Side-chain substitutions in an antibody Fv directed at FliW

FliW is a flagellar assembly factor from bacteria of the order Bacillales. The site considered here consists mostly of loops, with a short helical stretch and a little strand surface, and it mixes hydrophobic side chains with polar and charged ones.

The target sequence is: MQIETKFHGSLEIKDTDKWSFPKGLPGFEEEKEFTLLPIEGNDIFQVLQSTKTPAVAFIVANPYTLIDDYSFDIDEPTIELLGIQNPEDIMVLGVVSLKQPFENSTINLQAPLIFQLNNRKAKQMILNDNRFDIRQPIGKGGN

The starting Fv is: VH: QVQLVQSGAEVKKPGASVKVSCKAFGYTFTDYYIHWVRQAPGQGLEWVGWIDPEDGTTNYAQKFQGRVTMTRDTSISTAYMELSRLRSDDTAVYYCARFQIGPVGEEIWGQGTMVTVSS VL: DIQMTQSPSSVSASVGDRVTIACRASESVSNFLNWYQQRPGKAPQLLIYAASNLESGVPSRFSGSGSGTDFTLTINSLQPEDFATYYCQQSFLSPSTFGGGTKLEIK

Predicted complex (target, then binder):
Amino acid sequence: MQIETKFHGSLEIKDTDKWSFPKGLPGFEEEKEFTLLPIEGNDIFQVLQSTKTPAVAFIVANPYTLIDDYSFDIDEPTIELLGIQNPEDIMVLGVVSLKQPFENSTINLQAPLIFQLNNRKAKQMILNDNRFDIRQPIGKGGN
Amino acid sequence: QVQLVQSGAEVKKPGASVKVSCKAFGYTFTDYYIHWVRQAPGQGLEWVGWIDPEDGTTNYAQKFQGRVTMTRDTSISTAYMELSRLRSDDTAVYYCARFQIGPVGEEIWGQGTMVTVSS
Amino acid sequence: DIQMTQSPSSVSASVGDRVTIACRASESVSNFLNWYQQRPGKAPQLLIYAASNLESGVPSRFSGSGSGTDFTLTINSLQPEDFATYYCQQSFLSPSTFGGGTKLEIK
Repeated sequence: MQIETKFHGSLEIKDTDKWSFPKGLPGFEEEKEFTLLPIEGNDIFQVLQSTKTPAVAFIVANPYTLIDDYSFDIDEPTIELLGIQNPEDIMVLGVVSLKQPFENSTINLQAPLIFQLNNRKAKQMILNDNRFDIRQPIGKGGN
Repeated sequence: QVQLVQSGAEVKKPGASVKVSCKAFGYTFTDYYIHWVRQAPGQGLEWVGWIDPEDGTTNYAQKFQGRVTMTRDTSISTAYMELSRLRSDDTAVYYCARFQIGPVGEEIWGQGTMVTVSS
Repeated sequence: DIQMTQSPSSVSASVGDRVTIACRASESVSNFLNWYQQRPGKAPQLLIYAASNLESGVPSRFSGSGSGTDFTLTINSLQPEDFATYYCQQSFLSPSTFGGGTKLEIK
């Protein structure tokens, strides 16, 4: 399947590269299908790209490699929607706002993306926890 | 077309203030910092500061702290830099810029605004 | 503040030459280092970002290398349009400091 992308031009992707977002994303509820694309050979950041809408794409990263002491419980609606059986079935990513200078870059810890690895379904879950920041610094000076 | 358009050249006396404008076209103004960089005649580039147009947060080089004020008007996609208590060594071309961040957006510089401070 | 030191401050070279410009940061900036070209009377133009990535439309004769504190811009087979001033800039921390520049002049 060939898609148009925000940052990578025209790409060919396999059906096994797709992620289903049955509820879309908050603010993008009609976007049901995404793929993860690499960014400039960077191992830390990726692009979550809509397969339908080229302008809809988000920079994402693994919050556990960037932030100490990040943990949360997955709520019952998300467990049911994604068919979560075991903790190892899951990958977690956070939406990143990259800035220049890099020290001002942030990750949204209030709204993790939950990816179910076995069925390739995903959801953005909104946390009700004041410990977590929508704009958590990830730069050297901000940690 | 993505671009930044600055206000015209200014001639000022020592002790006055100058306010330079930078109007953004062709992109969502609030998504990117606006940086200000100056260059005195025959000299290198000097970073002045940035403003986040979304919330008005600023960061200034220490040399300019207390003399520079950066603002914006999101309704007209325009950033401003005001420099007060001007002296002759503030004579420079002042640029606004949107810096590139990896694959996100392209780097855009304004055309520059010459500010001359002389008695 | 991170100090950026460029060397040399100027260099004379001929069309077809290979030129190397160095930039040193006073503390690590990881790979957050940009290179700019500035022609007289013009705004700077980005050549290289993240130490080694060419900006769109930049000729492949330009290359960047380094990480941490020591960085190099290399121009292979100089062309007439390459005679300009070159600046490094760190993009890791505020203030986003520039090097002092390297003027590349035709011999």

On the target, the site comprises the run from L98 to N104 together with F7, I39, E40, G41, V47 and I59. Binder residues are marked HC for the heavy chain and LC for the light chain, each numbered sequentially. All the structures and binding effects described here are computed predictions, and none has been measured. Each round modifies the template, meaning the best design so far.

Round 1 makes the substitution HC F99S in CDR-H3. The starting Fv cannot be placed reliably on FliW, so the phenylalanine has no assignable partners. Predicted binding strength for the variant is lower than for the template. Its position is equally uncertain, and contacts cannot explain the cost of removing the ring.

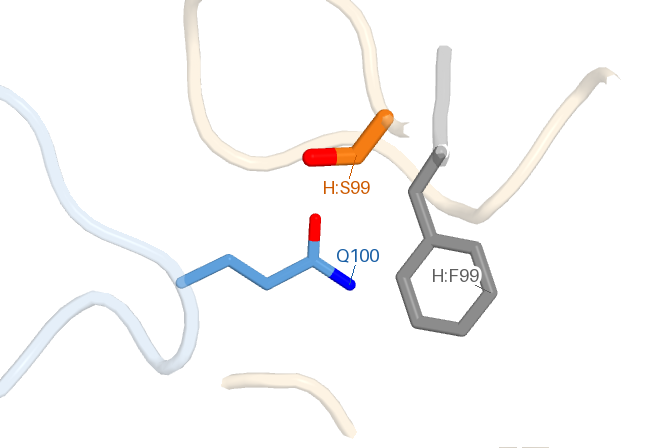
HC F99S beside target Q100, with the old binder laid onto the new pose; in the close-ups, the old side chain is gray, the new one orange and target residues blue. The close-ups each come from a single predicted structure, whose polar contacts are dashed; the text goes by what most predictions agree on, which may be fewer bonds.

Round 2 introduces LC S91D in CDR-L3, replacing a serine of unknown contacts with an acid. The model estimates that binding is essentially unchanged. No dependable binding mode emerges, and the serine stays.

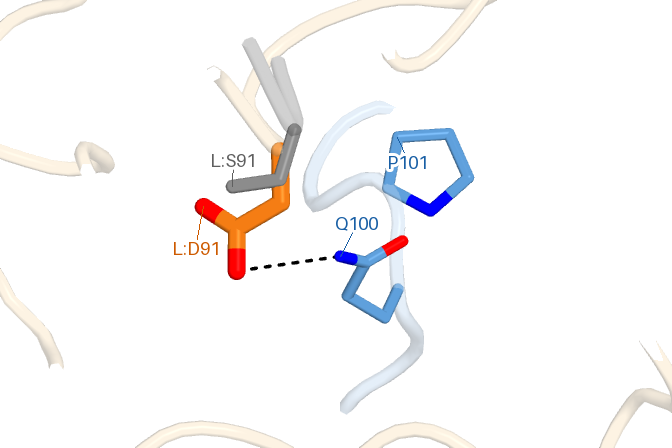
LC S91D with target Q100 and P101.

Round 3 tests LC F32L in CDR-L1, where the ring's partners are also undefined. Swapped into the template, leucine is predicted to leave binding about the same. The complex remains too uncertain to interpret, and the starting Fv continues as the template.

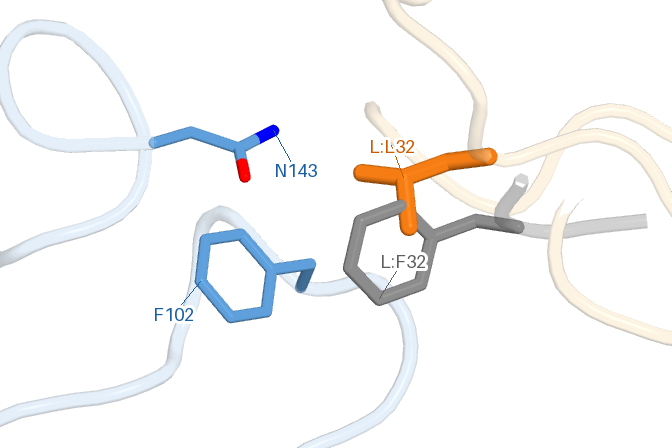
LC F32L with target F102 and N143.

Round 4 combines HC D31T in CDR-H1 with HC G102K in CDR-H3, neither old residue having a defined contact. This binder is a far stronger predicted hit and becomes the template. It now takes up a definite position, with HC T31 grazing target K99 and HC K102 grazing target L98. Such slight contacts hardly explain the gain. A more positive charge or a less flexible CDR-H3 may contribute, but neither substitution can be credited alone.

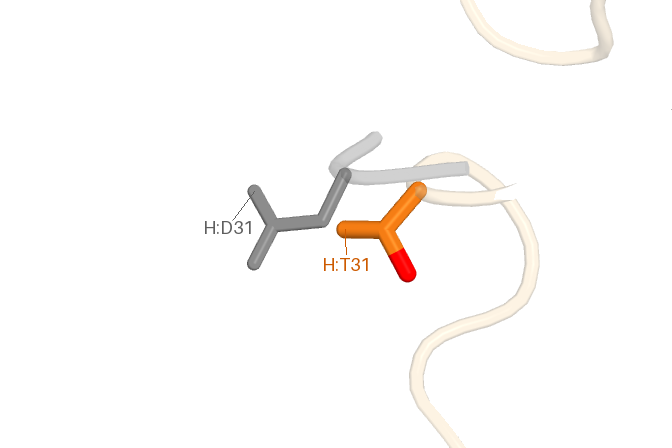
HC D31T, with no target residue near enough to be drawn.

Round 5 makes HC Q100S in CDR-H3, where the glutamine's backbone forms a hydrogen bond to target Q100. Computed binding strength seems level with the template, which is retained. The serine only brushes target Q100, suggesting that neither the long side chain nor that bond is essential.

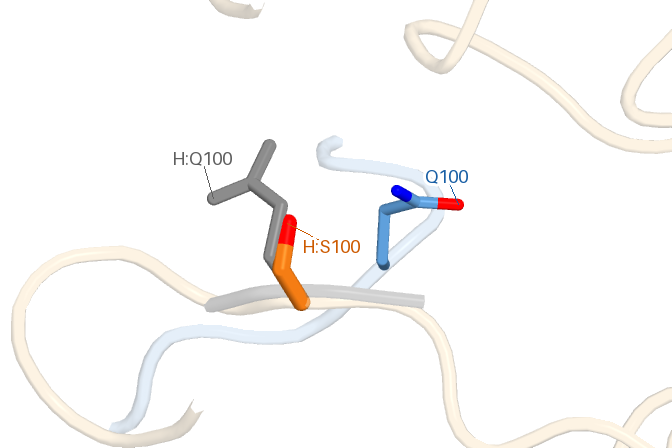
HC Q100S with target Q100.

Round 6 introduces LC F92L in CDR-L3. The phenylalanine rests against target F102, and its main chain hydrogen-bonds to those of target F102 and E103. The model estimates that the substitution boosts binding, and it is carried forward. Leucine keeps the packing on target F102 and the bond to target E103. A smaller, nonaromatic hydrophobe may fit more easily where the two backbones come together.

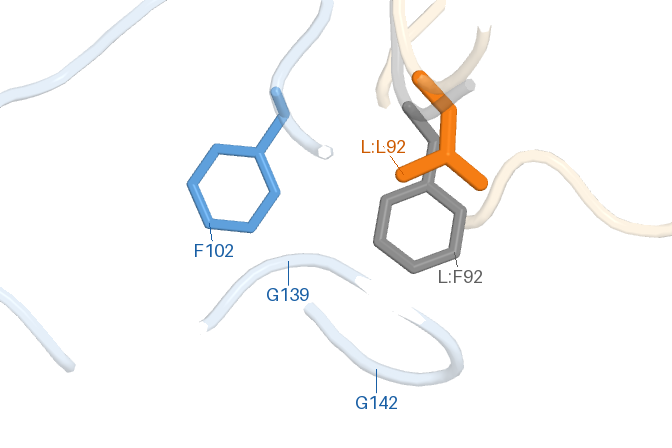
LC F92L with target F102, G139 and G142.

Round 7 pairs LC S30P in CDR-L1 with LC L92W. The serine has no lasting contact, while the leucine meets target F102 and E103. Placed in the template, the pair is predicted to impair binding and is dropped. Proline makes no steady contact either, and tryptophan preserves the leucine's contacts, but HC Y33 no longer rests on target P101. A penalty for bulky rings at LC 92 would agree with round 6, although the proline may be responsible instead.

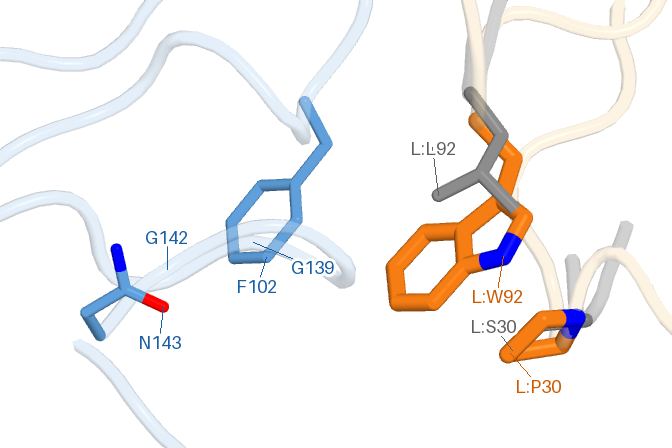
LC L92W and LC S30P with target F102, G139, G142 and N143.

Round 8 tests HC Q100K, again replacing the glutamine whose backbone bonds to target Q100. The binder is a far weaker predicted hit than the template and is set aside. It no longer has a reliable position on FliW. Since serine is tolerated here, the likely difficulty is the charge or reach of lysine, possibly because target K99 lies near this loop.

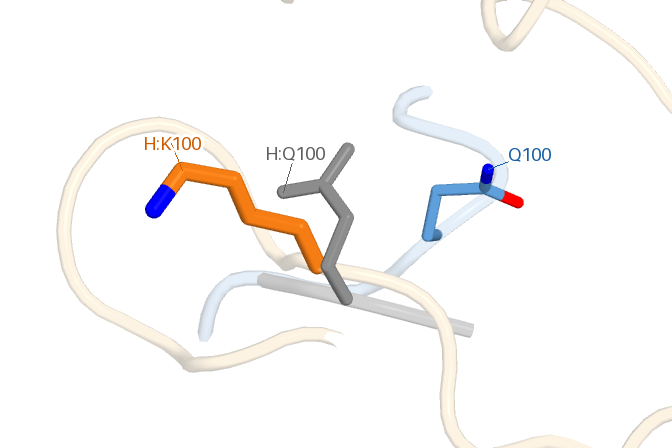
HC Q100K with target Q100.

Round 9 combines HC Q100D with HC I101S. The glutamine bonds to target Q100, and the isoleucine lies against target L98 and K99. Predicted binding strength is far lower, so the template stands. Aspartate scarcely reaches target Q100, while serine keeps the isoleucine's partners and hydrogen-bonds to the backbone of target K99 and Q100. HC V104 gains contact with target F7 and I39, and LC Q89 bonds to target Q100, but HC Y33 loses target P101 and HC P103 loses target F7 and I59. The new polar bonds apparently fail to offset the added charge, the reduced hydrophobic surface or the rearranged packing.

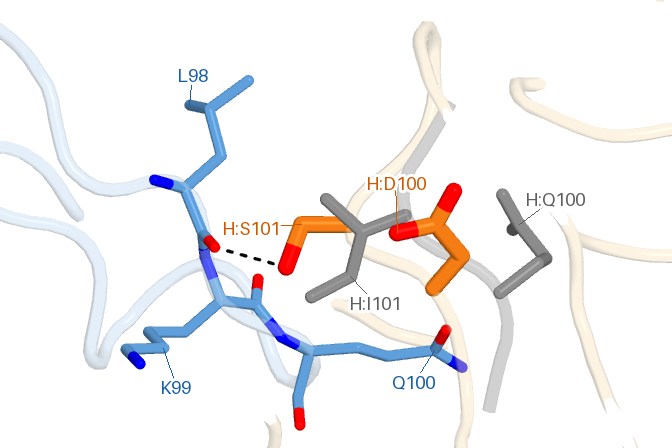
HC I101S and HC Q100D with target L98, K99 and Q100.

Round 10 makes HC V104E in CDR-H3 and LC L93K in CDR-L3. The valine touches target I59, and the leucine touches target E103. The model estimates that the pair boosts binding, and both enter the template. Glutamate lies against target F7 as well as I59, perhaps through its longer carbon stem. Lysine stays against target E103, where its opposite charge may help, although no salt bridge is modelled. The two contributions cannot be separated.

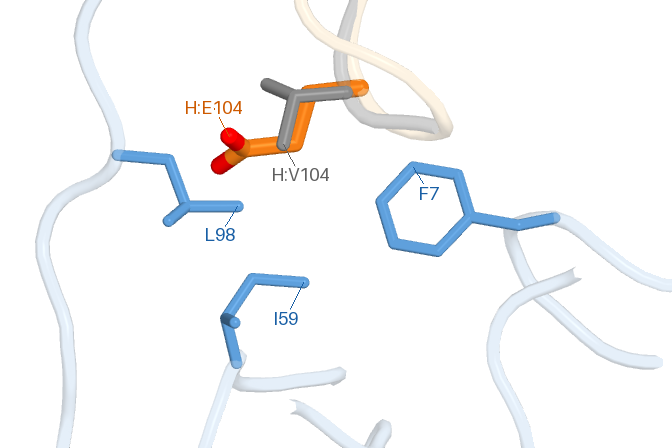
HC V104E with target F7, I59 and L98.

Round 11 joins HC P103I in CDR-H3 to LC S91D. The proline sits on target F7, I39 and I59, while the serine touches target Q100 and pairs its backbone with target F102. Swapped into the template, the substitutions are predicted to impair binding severely and are not kept. All those contacts persist, and aspartate adds a hydrogen bond to target Q100, so contacts do not explain the loss. Proline's rigidity may matter, or burying an acid may be costly. The neutral result for LC S91D in round 2 comes from an Fv with no settled interface and cannot decide the question.

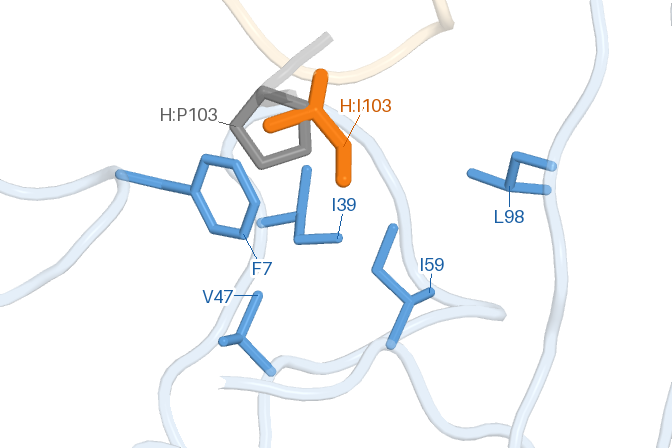
HC P103I with target F7, I39, V47, I59 and L98.

Round 12 introduces LC S91L and LC K93L, replacing the serine beside target Q100 and F102 and the lysine beside target E103. This binder is a far weaker predicted hit, and the template is unchanged. Both leucines keep the old contacts. HC T31 and HC Q100 gain hydrogen bonds to target K99 and L98 respectively, and HC I101 reaches target F102, but HC E104 loses target F7. Crowding at LC 91 or lost charge complementarity at LC 93 could outweigh the additions.

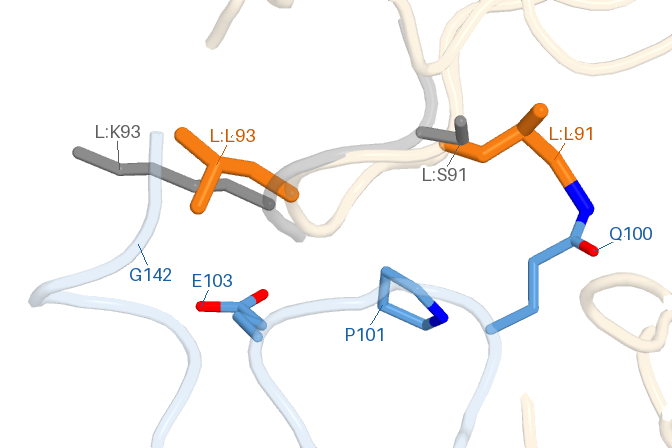
LC S91L and LC K93L with target Q100, P101, E103 and G142.

Round 13 pairs HC Q100D with LC F32L. The glutamine bonds to target Q100, and the phenylalanine leans on target F102. Computed binding strength is far lower than for the template, and neither is adopted. Both contacts survive, but LC L92 ceases to pack against target F102. The LC F32 ring may help organize this cluster once the interface has formed, though the aspartate, shared with round 9, is also a plausible cause.

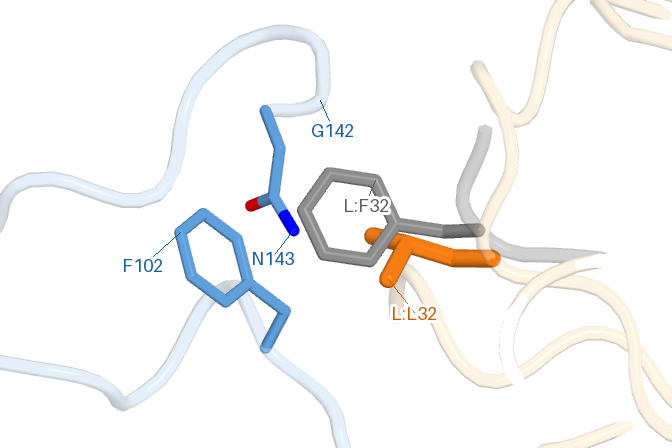
LC F32L with target F102, G142 and N143.

Round 14 combines HC Q100P with LC S91D. Both old residues meet target Q100, and the serine also bonds to the backbone of target F102. The model estimates that the pair diminishes binding, so it is dropped. Proline makes only glancing contact with target Q100, which HC I101 now touches, while aspartate keeps the serine's contacts and again bonds to target Q100. A constrained backbone or a buried charge could account for the decline.

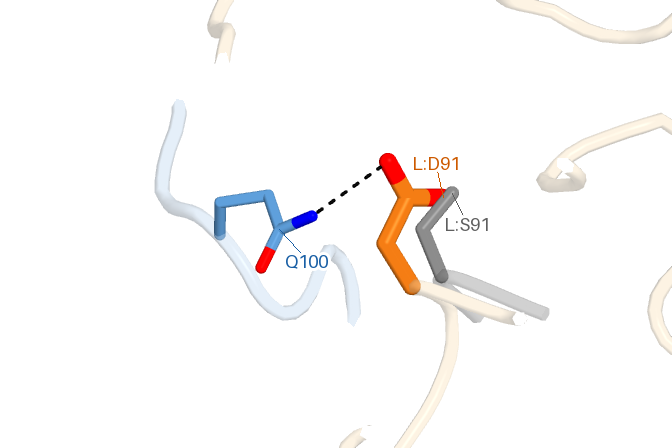
LC S91D with target Q100.

The best design in the series is the template from round 10, which is predicted to bind far better than the start and has a confidently modelled interface. It carries HC D31T, HC G102K, HC V104E, LC F92L and LC L93K.

Its sequence is: VH: QVQLVQSGAEVKKPGASVKVSCKAFGYTFTTYYIHWVRQAPGQGLEWVGWIDPEDGTTNYAQKFQGRVTMTRDTSISTAYMELSRLRSDDTAVYYCARFQIKPEGEEIWGQGTMVTVSS VL: DIQMTQSPSSVSASVGDRVTIACRASESVSNFLNWYQQRPGKAPQLLIYAASNLESGVPSRFSGSGSGTDFTLTINSLQPEDFATYYCQQSLKSPSTFGGGTKLEIK

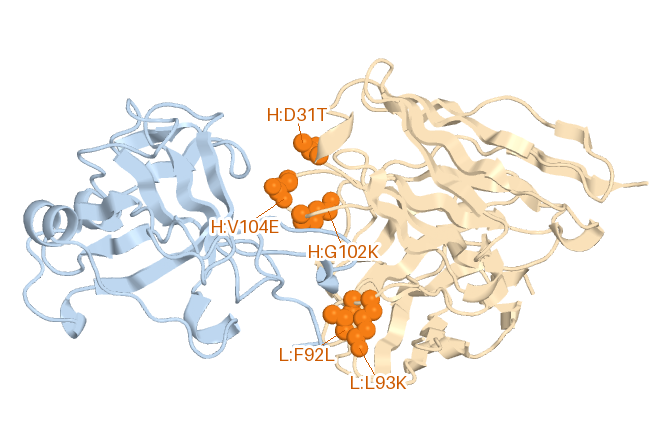
The whole final complex, with the target pale blue, the binder pale orange and side chains that differ from the start as orange spheres.

The predictions favor a binder that holds target L98 to N104 through packing and backbone hydrogen bonds. Aromatic HC Y33 covers target K99, P101 and N104, HC H35 and aromatic HC F99 meet target Q100, and hydrophobic HC I101 lies on target L98 and K99. LC F32 and a medium-sized hydrophobe at LC 92 flank target F102, while the backbone of LC 91, 92 and 94 bonds to target F102 or E103. HC P103 and HC E104 cover the hydrophobic patch of target F7, I39 and I59.

They also favor an uncharged polar residue at HC 100, a small neutral one at LC 91, and two pairs: HC T31 with HC K102, and HC E104 with LC K93. They disfavor serine at HC 99 and lysine at HC 100. On the less certain evidence of paired substitutions, they also argue against aspartate or proline at HC 100, bulk or acid at LC 91, tryptophan at LC 92, and replacing HC I101, HC P103 or LC F32, even when the variant gains a hydrogen bond.